# Designing a nanobody against YtxJ

The target is the bacillithiol system protein YtxJ from Robiginitalea.

Target sequence: MKLGSLFKSGRGDKPVFPWKPLNQEEQLEQLLQDSADRPQVVFKHSTRCGISSMMLRRFENIWINEEGADFYYLDLISFRGLSAMIADKSGVRHESPQVLIFENGQVKAVASHSAIGELSL

Starting nanobody, numbered sequentially rather than by an antibody scheme: QVQLVESGGGLVQPGGSLRLSCAASGFISSSYYTSWVRQAPGEGFEWVSSINAGGNTDDGDSAKGRFTTSRDDAKNTLYLQMSNLQPEDTGVYYCATWEDEDEDPYYDSWGQGTQVTVSS

Modelled complex:
Amino acid sequence: MKLGSLFKSGRGDKPVFPWKPLNQEEQLEQLLQDSADRPQVVFKHSTRCGISSMMLRRFENIWINEEGADFYYLDLISFRGLSAMIADKSGVRHESPQVLIFENGQVKAVASHSAIGELSL
Amino acid sequence: QVQLVESGGGLVQPGGSLRLSCAASGFISSSYYTSWVRQAPGEGFEWVSSINAGGNTDDGDSAKGRFTTSRDDAKNTLYLQMSNLQPEDTGVYYCATWEDEDEDPYYDSWGQGTQVTVSS
């Protein structure tokens, strides 16, 4: 039985988190370049997964005041190809939800599922 | 597809203990990830704890120091040992597992839940 549809990413009831949508291949190239100057954080989220939604909300609460990084949101349902490209370029096995932090064009940190809550810059 | 059945809920007094079970059947990926989630009356879902395929656990704030998550791989059963229960722990407890289907994006599967009531 799936209960994922009972969870919605509640944007109307929550502080606005500064997500940049990640939906084009060229954005991935740009964020890798930008990671030389500022950490680039990519949150891979499944909108069909209640656990992913809970972890996204937890991440937002922890990181809302972080101003030293750029935050990208990848909708895994809509952009499977881009998710696969991240796995190929990073050498990190895809999991969902998953957060990757890029610095200097390299993956500095990765966390998946509930481990996302322990992630830091 | 995996099917999940929770059990072991009940009525307990504050300070009491319960052990919840989540029996999984059907197809279970060797890489699957399983969580306990709860819902108090009139509230949204709260993540309680998780265990990965390697047996490593991670606890939400409400569970740290009081709840222990474990798994019996031979029986495909997840456990939540709860101690020092308080009225705010009252709710329906679900287990949920993360499944990856071929071409579909990732989604989770949930059981029907087991009621835990902590009351004097």
């Amino acid at each position: 039985m799936k209960l994922g549809s009972l969870f919605k990413s509640g944007r109307g009831d929550k502080p606005v988190f500064p997500w940049k949508p990640l939906n084009q291949e060229e954005q991935l190239e740009q964020l890798l370049q930008d990671s030389a100057d500022r950490p680039q954080v990519v949150f891979k989220h499944s909108t069909r997964c209640g656990i992913s939604s809970m972890m996204l909300r937890r991440f937002e609460n922890i990181w809302i005041n972080e101003e030293g990084a750029d935050f990208y949101y990848l909708d895994l349902i809509s952009f499977r190809g881009l998710s696969a490209m991240i796995a190929d370029k990073s050498g990190v096995r895809h999991e969902s939800p998953q957060v990757l932090i890029f610095e200097n064009g390299q993956v500095k940190a990765v966390a998946s599922h509930s481990a996302i809550g322990e992630l830091s810059l | 597809q995996v099917q999940l059945v929770e059990s072991g809920g009940g009525l307990v007094q504050p300070g009491g203990s319960l052990r919840l079970s989540c029996a999984a059947s059907g197809f279970i990926s060797s890489s699957y990830y399983t969580s306990w989630v709860r819902q108090a009356p009139g509230e949204g879902f709260e993540w309680v704890s998780s265990i990965n395929a390697g047996g490593n656990t991670d606890d939400g704030d409400s569970a740290k120091g009081r709840f222990t998550t474990s798994r019996d791989d031979a029986k495909n059963t997840l456990y939540l040992q709860m101690s020092n229960l308080q009225p705010e722990d009252t709710g329906v407890y679900y287990c949920a597992t993360w499944e990856d289907e071929d071409e579909d994006p990732y989604y989770d599967s949930w059981g029907q839940g087991t009621q835990v009531t902590v009351s004097s």

All structures and effects on binding described here were computed, not measured.

## CDR1 and the base of CDR3

The first trial changed the binder's Ser31 to Arg and Asp108 to Asn. Ser31 had no stable target contact, while Asp108 lay against the target's Cys49 and Ile51 and hydrogen-bonded to the backbone of Gly50 and Ile51. Predicted affinity fell, and the variant could not be placed reliably on the target. Backbone NH groups at the start of a helix often favor a carboxylate, so neutralizing Asp108 may have hurt, though Arg31 could also have been responsible.

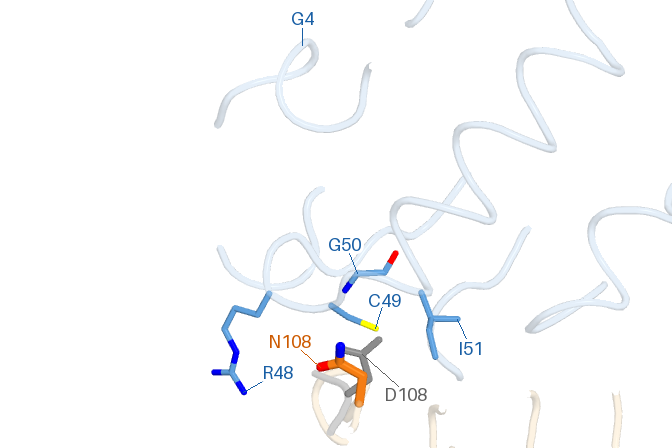
Asp108 to Asn near the target's Cys49, Gly50 and Ile51, with the old side chain gray, the new one orange and target residues blue. Here and below, any dashes link polar atoms that lie close in one sampled model; the text follows the consensus of the predictions, so the two can differ.

Next, Tyr33 to Asn replaced a binder ring that rested on the target's His113 and Ser114 and hydrogen-bonded to Ser114. Predicted binding was reduced. Again no dependable binding mode emerged; asparagine may have been too small to cover His113.

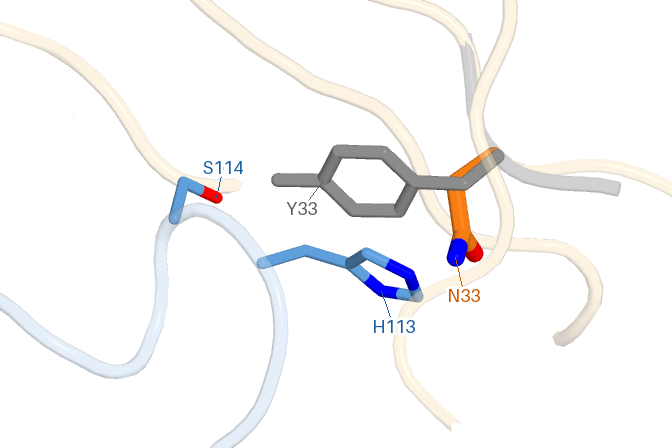
Tyr33 to Asn by the target's His113 and Ser114, with the variant overlaid on the earlier pose.

Tyr33 to His altered the same contacts, and predicted binding was essentially unchanged. His33 still lay against the target's His113 but lost Ser114, suggesting that a ring mattered more than the hydrogen bonds. The starting design remained the baseline, the best design so far.

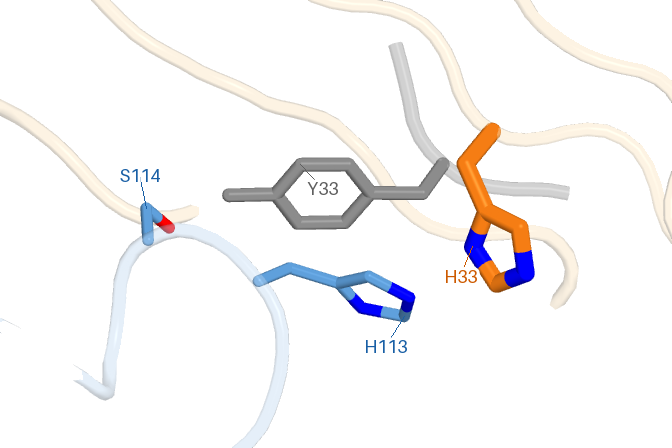
Tyr33 to His beside the target's His113 and Ser114.

## CDR2 and the CDR3 loop

Asn56 to Arg and Asp100 to Arg changed two binder residues with no lasting target contact. Predicted affinity was higher, and both entered the baseline. Arg56 only grazed the target's Ala115 and Glu118, Arg100 sat near the like-charged Arg93, and the binder's Tyr33 let go of Ser114. These contacts did not explain the gain well, although added positive charge may have suited the target's Glu95 and Glu118.

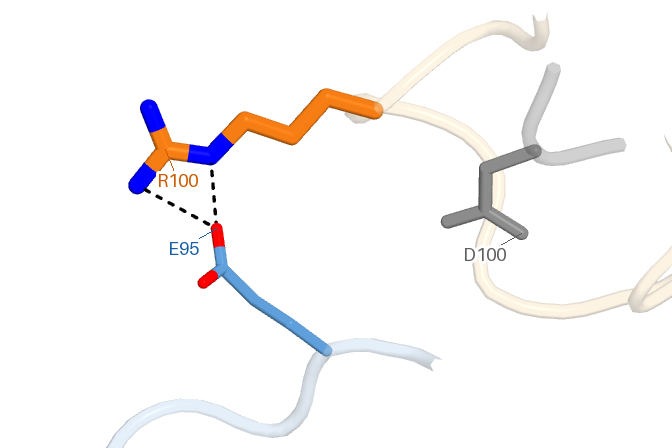
Asp100 to Arg near the target's Glu95, with the old binder overlaid on the new pose.

The binder's Asp58 hydrogen-bonded to the target's Ser114 and the backbone of Ala115, but lay close to the negative Glu118. With Asp58 to Phe, predicted affinity rose, and the substitution was kept. The ring covered all three target residues, and the binder's Ser50 picked up a hydrogen bond to Ser114. Trading charge repulsion for broad packing was the likely benefit.

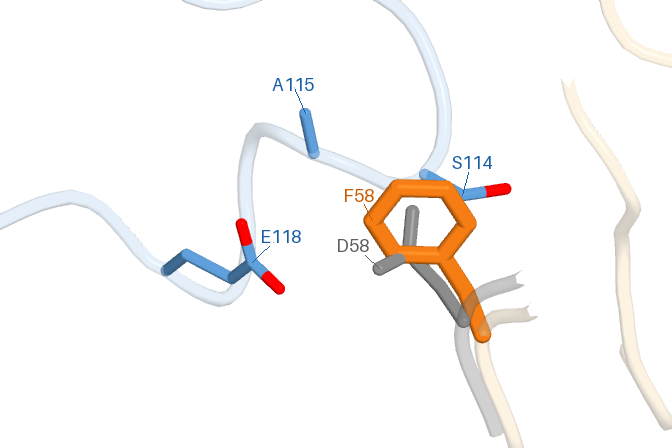
Asp58 to Phe by the target's Ser114, Ala115 and Glu118.

Pro105 to Asp put a charge at a CDR3 position that had made no consistent target contact. Predicted binding was improved, giving a new baseline. Asp105 formed salt bridges with the target's Arg48 and Arg80. These probably outweighed losses elsewhere, including the bridge that the binder's Arg100 had by then made with the target's Glu95.

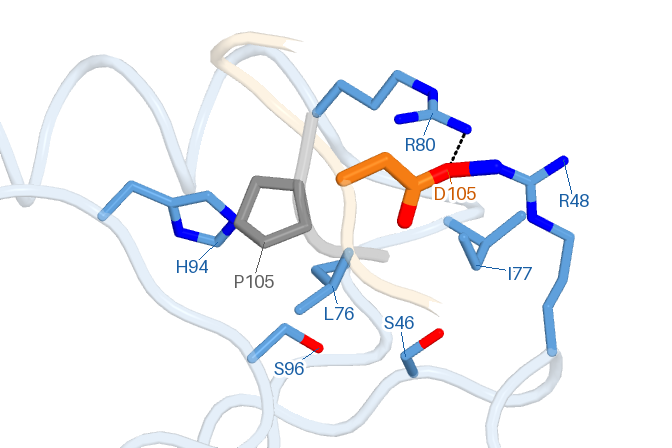
Pro105 to Asp near the target's Arg48, Arg80 and His94.

Glu101 to Val was then paired with Asp108 to Glu. The binder's Glu101 had no regular partner, whereas Asp108 still held the target's Gly50 and Ile51 backbone. The variant scored above the baseline in predicted affinity and replaced it. Val101 also lacked steady contact, Glu108 preserved the backbone hydrogen bonds, and Arg100 gained contacts with the target's Arg93 and His94. A longer carboxylate may have let the loop settle differently, but neither substitution was tested alone.

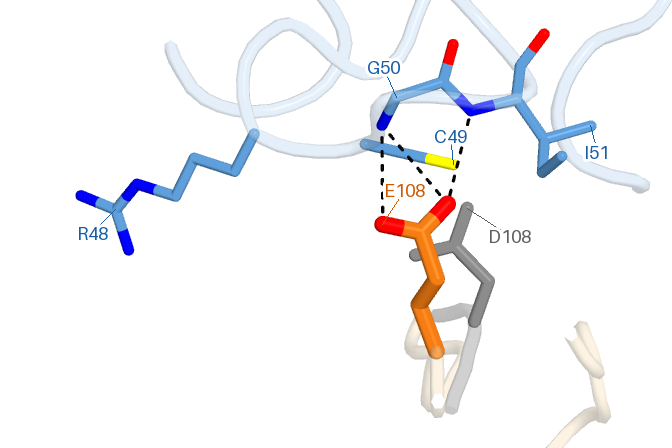
Asp108 to Glu by the target's Cys49, Gly50 and Ile51.

Trp98 to His shrank a binder side chain that touched the target's Cys49, Ser96 and His113 and hydrogen-bonded to the Ser96 backbone. This was expected to reduce affinity, so Trp98 stayed. Histidine kept the hydrogen bond but no longer packed against Ser96, and losing that surface with nothing in return may have been the cost.

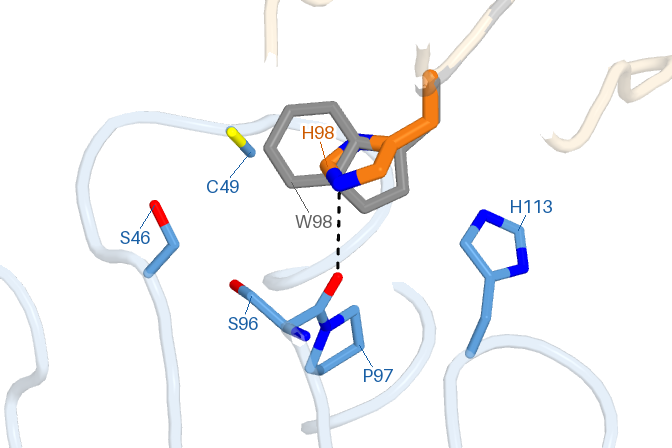
Trp98 to His among the target's Cys49, Ser96 and His113.

## Around the target's Glu118 and Arg93

In the baseline, the binder's Arg56 now formed a salt bridge with the target's Glu118, and Phe58 covered Ser114, Ala115 and Glu118. A trial combining Arg56 to Tyr with Phe58 to Arg gave far lower predicted affinity and was discarded. Tyr56 found no stable partner, while Arg58 took over the salt bridge and touched the same residues as the ring. The binder's Ser50 also lost its bond to Ser114. One flexible arginine apparently could not do the work of an arginine and a ring together.

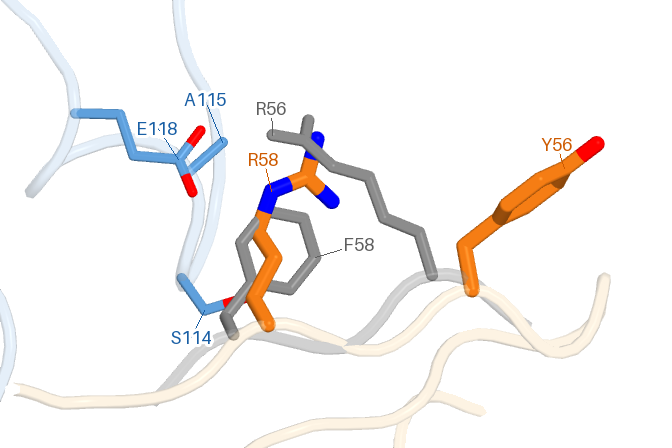
Phe58 to Arg and Arg56 to Tyr by the target's Ser114, Ala115 and Glu118.

Phe58 to Tyr came with Arg100 to Glu. Besides Phe58's packing, this involved Arg100's contact with the target's Arg93, hydrogen bond to the His94 backbone and restored salt bridge with Glu95. Predicted affinity fell, and neither was kept. Tyr58 packed as before, but Glu100 disengaged, and the binder's Glu103 and Asp105 lost salt bridges to the target's Arg93 and Arg80. Charge reversal near Glu95 seemed the likelier cause, though it was not isolated.

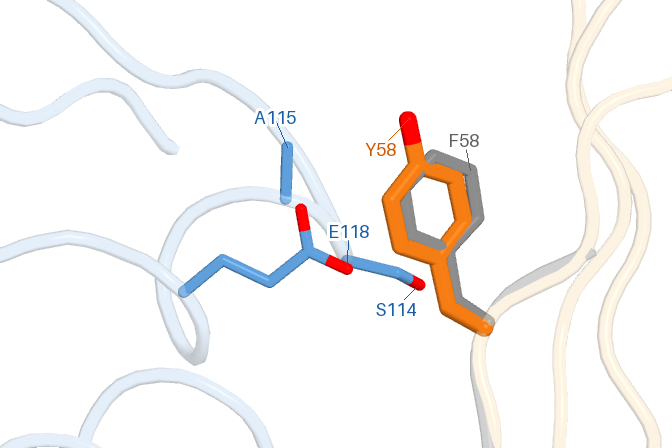
Phe58 to Tyr by the target's Ser114, Ala115 and Glu118.

## Around the target's Ile51 and His113

Ser35 to Pro and Trp98 to Gly were tried together. The binder's Ser35 only brushed the target's Ile51 and His113, while Trp98 spanned Cys49, Ser96 and His113. Predicted binding was sharply reduced, and the baseline stood. Pro35 met Ile51, but Gly98 held no contact, and the binder's Trp47 came away from the target's Met54. Removing the side chain may have left a gap, and proline may have distorted its strand.

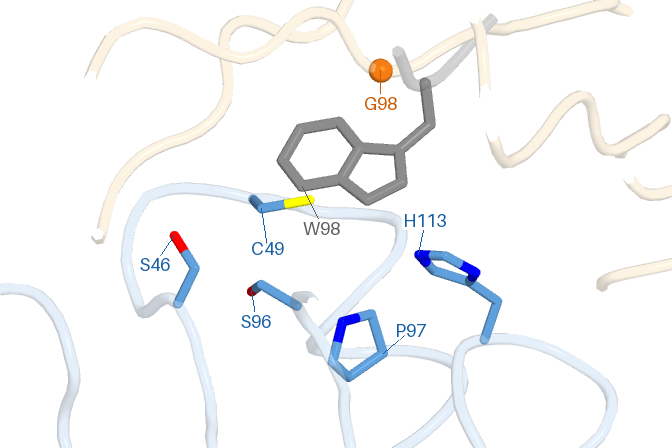
Trp98 to Gly among the target's Cys49, Ser96 and His113.

Ser50 to Arg and Glu108 to Thr replaced the binder residues that hydrogen-bonded to the target's Ser114 and to the Gly50 and Ile51 backbone, respectively. The variant scored far below the baseline in predicted affinity and was dropped. Its placement was too uncertain to read contacts from. Arginine may have crowded the interface, and threonine, like asparagine earlier, removed the carboxylate at 108.

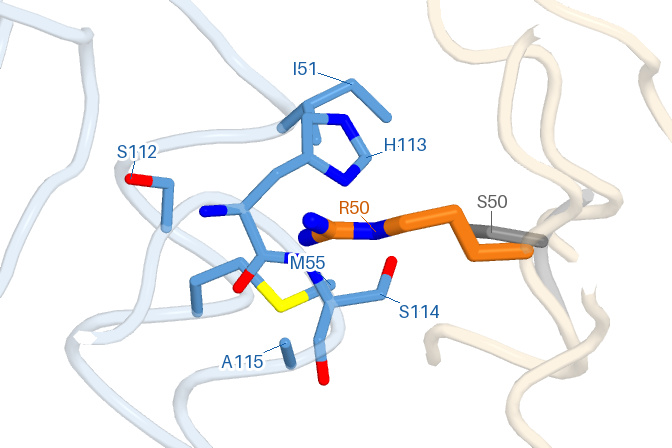
Ser50 to Arg near the target's His113 and Ser114, with the variant overlaid on the earlier pose.

Trp98 to Asn returned to the binder position facing Cys49, Ser96 and His113, along with Tyr106 to Trp, whose old ring lay on the target's Glu95 and Ser96. The pair was expected to enhance affinity and joined the baseline. Asn98 touched the target's Ile51 and His113 and hydrogen-bonded to His113, while Trp106 retained tyrosine's partners. Unlike histidine or glycine, asparagine found new interactions, which may have offset its smaller size. The larger ring at 106 could equally have supplied the gain.

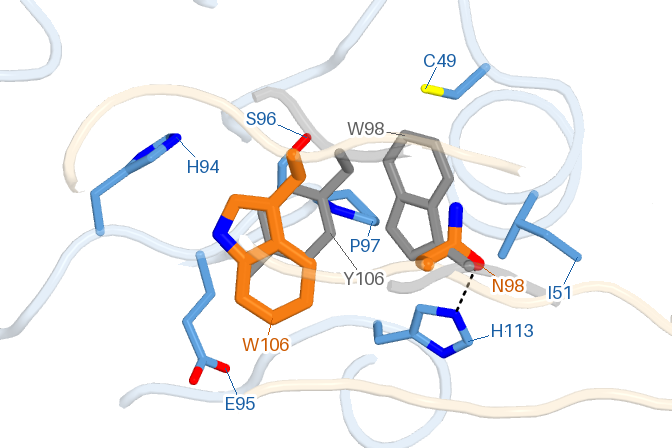
Trp98 to Asn and Tyr106 to Trp near the target's Ile51, Glu95, Ser96 and His113.

## The target's Glu95, Glu118 and Ile51

Arg56 to Glu and Arg100 to Tyr replaced the binder's salt-bridge partners for the target's Glu118 and Glu95. Predicted affinity dropped steeply, so both arginines stayed. Glu56 made no lasting contact, Tyr100 touched only the target's Arg93, and the binder's Glu103 lost its bridge to that residue. Giving up charge pairing at both sites was the probable reason.

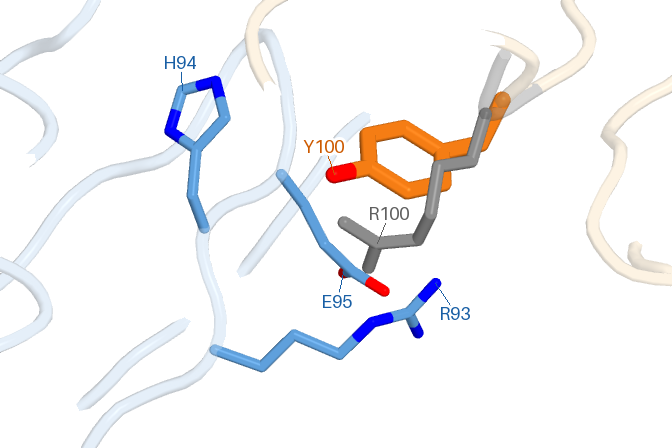
Arg100 to Tyr by the target's Arg93, His94 and Glu95.

Ser35 to Tyr enlarged the binder residue that lightly touched the target's Ile51 and His113. Predicted affinity was lower, and the baseline was retained. Tyr35 reached Ile51 and some neighbors gained contacts, but the binder's Phe45, Asn98 and Arg100 lost their packing on Met54, packing on His113 and bridge to Glu95, respectively. The bulky ring may have shifted the interface.

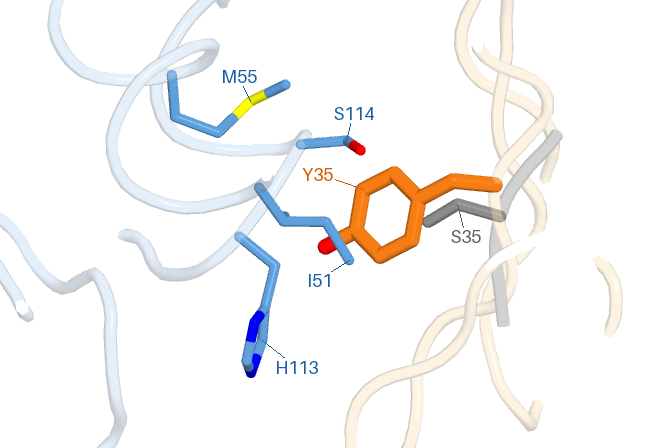
Ser35 to Tyr near the target's Ile51, Met55 and His113.

## What the predictions favor for YtxJ

The best design carried Arg56, Phe58, Asn98, Arg100, Val101, Asp105, Trp106 and Glu108. Its predicted affinity was far higher than that of the starting nanobody, and its interface was modelled with confidence.

Final sequence: QVQLVESGGGLVQPGGSLRLSCAASGFISSSYYTSWVRQAPGEGFEWVSSINAGGRTFDGDSAKGRFTTSRDDAKNTLYLQMSNLQPEDTGVYYCATNERVDEDDWYESWGQGTQVTVSS

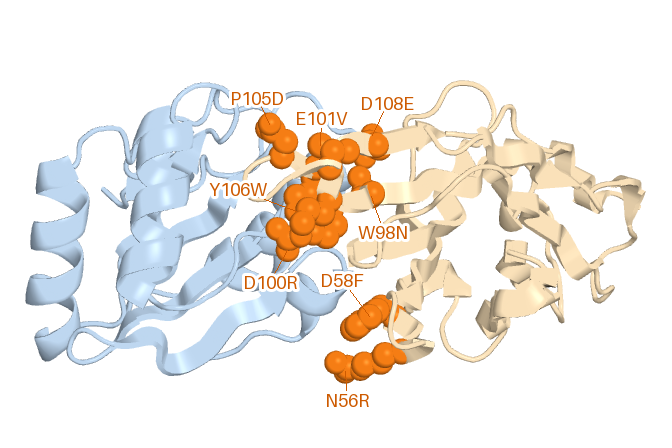
The final complex, with the target pale blue, the binder pale orange and side chains that differ from the start as orange spheres.

The models favored a hydrophobic center, with the binder's Val37, Phe45, Trp47 and Trp110 around the target's Met54, although these were never varied. Nearby, they favored rings at binder position 33 against His113, at 58 over Ser114 and Ala115, and at 106 over Glu95 and Ser96. Position 98 seemed to need either tryptophan's broad packing or, alongside Trp106, asparagine's hydrogen bond to His113.

Around this center, the predictions favored matched charges: binder arginines at 56 and 100 for the target's Glu118 and Glu95, acids at 103 and 105 for Arg93 and Arg80, and a carboxylate at 108 for the Gly50 and Ile51 backbone.

They argued against acids at binder positions 56, 58 and 100, neutral residues at 108, asparagine at 33, histidine or glycine at 98, and replacing the small serines at 35 and 50 with bulky or rigid residues. Many of these were tried only in pairs, so their individual effects remained uncertain.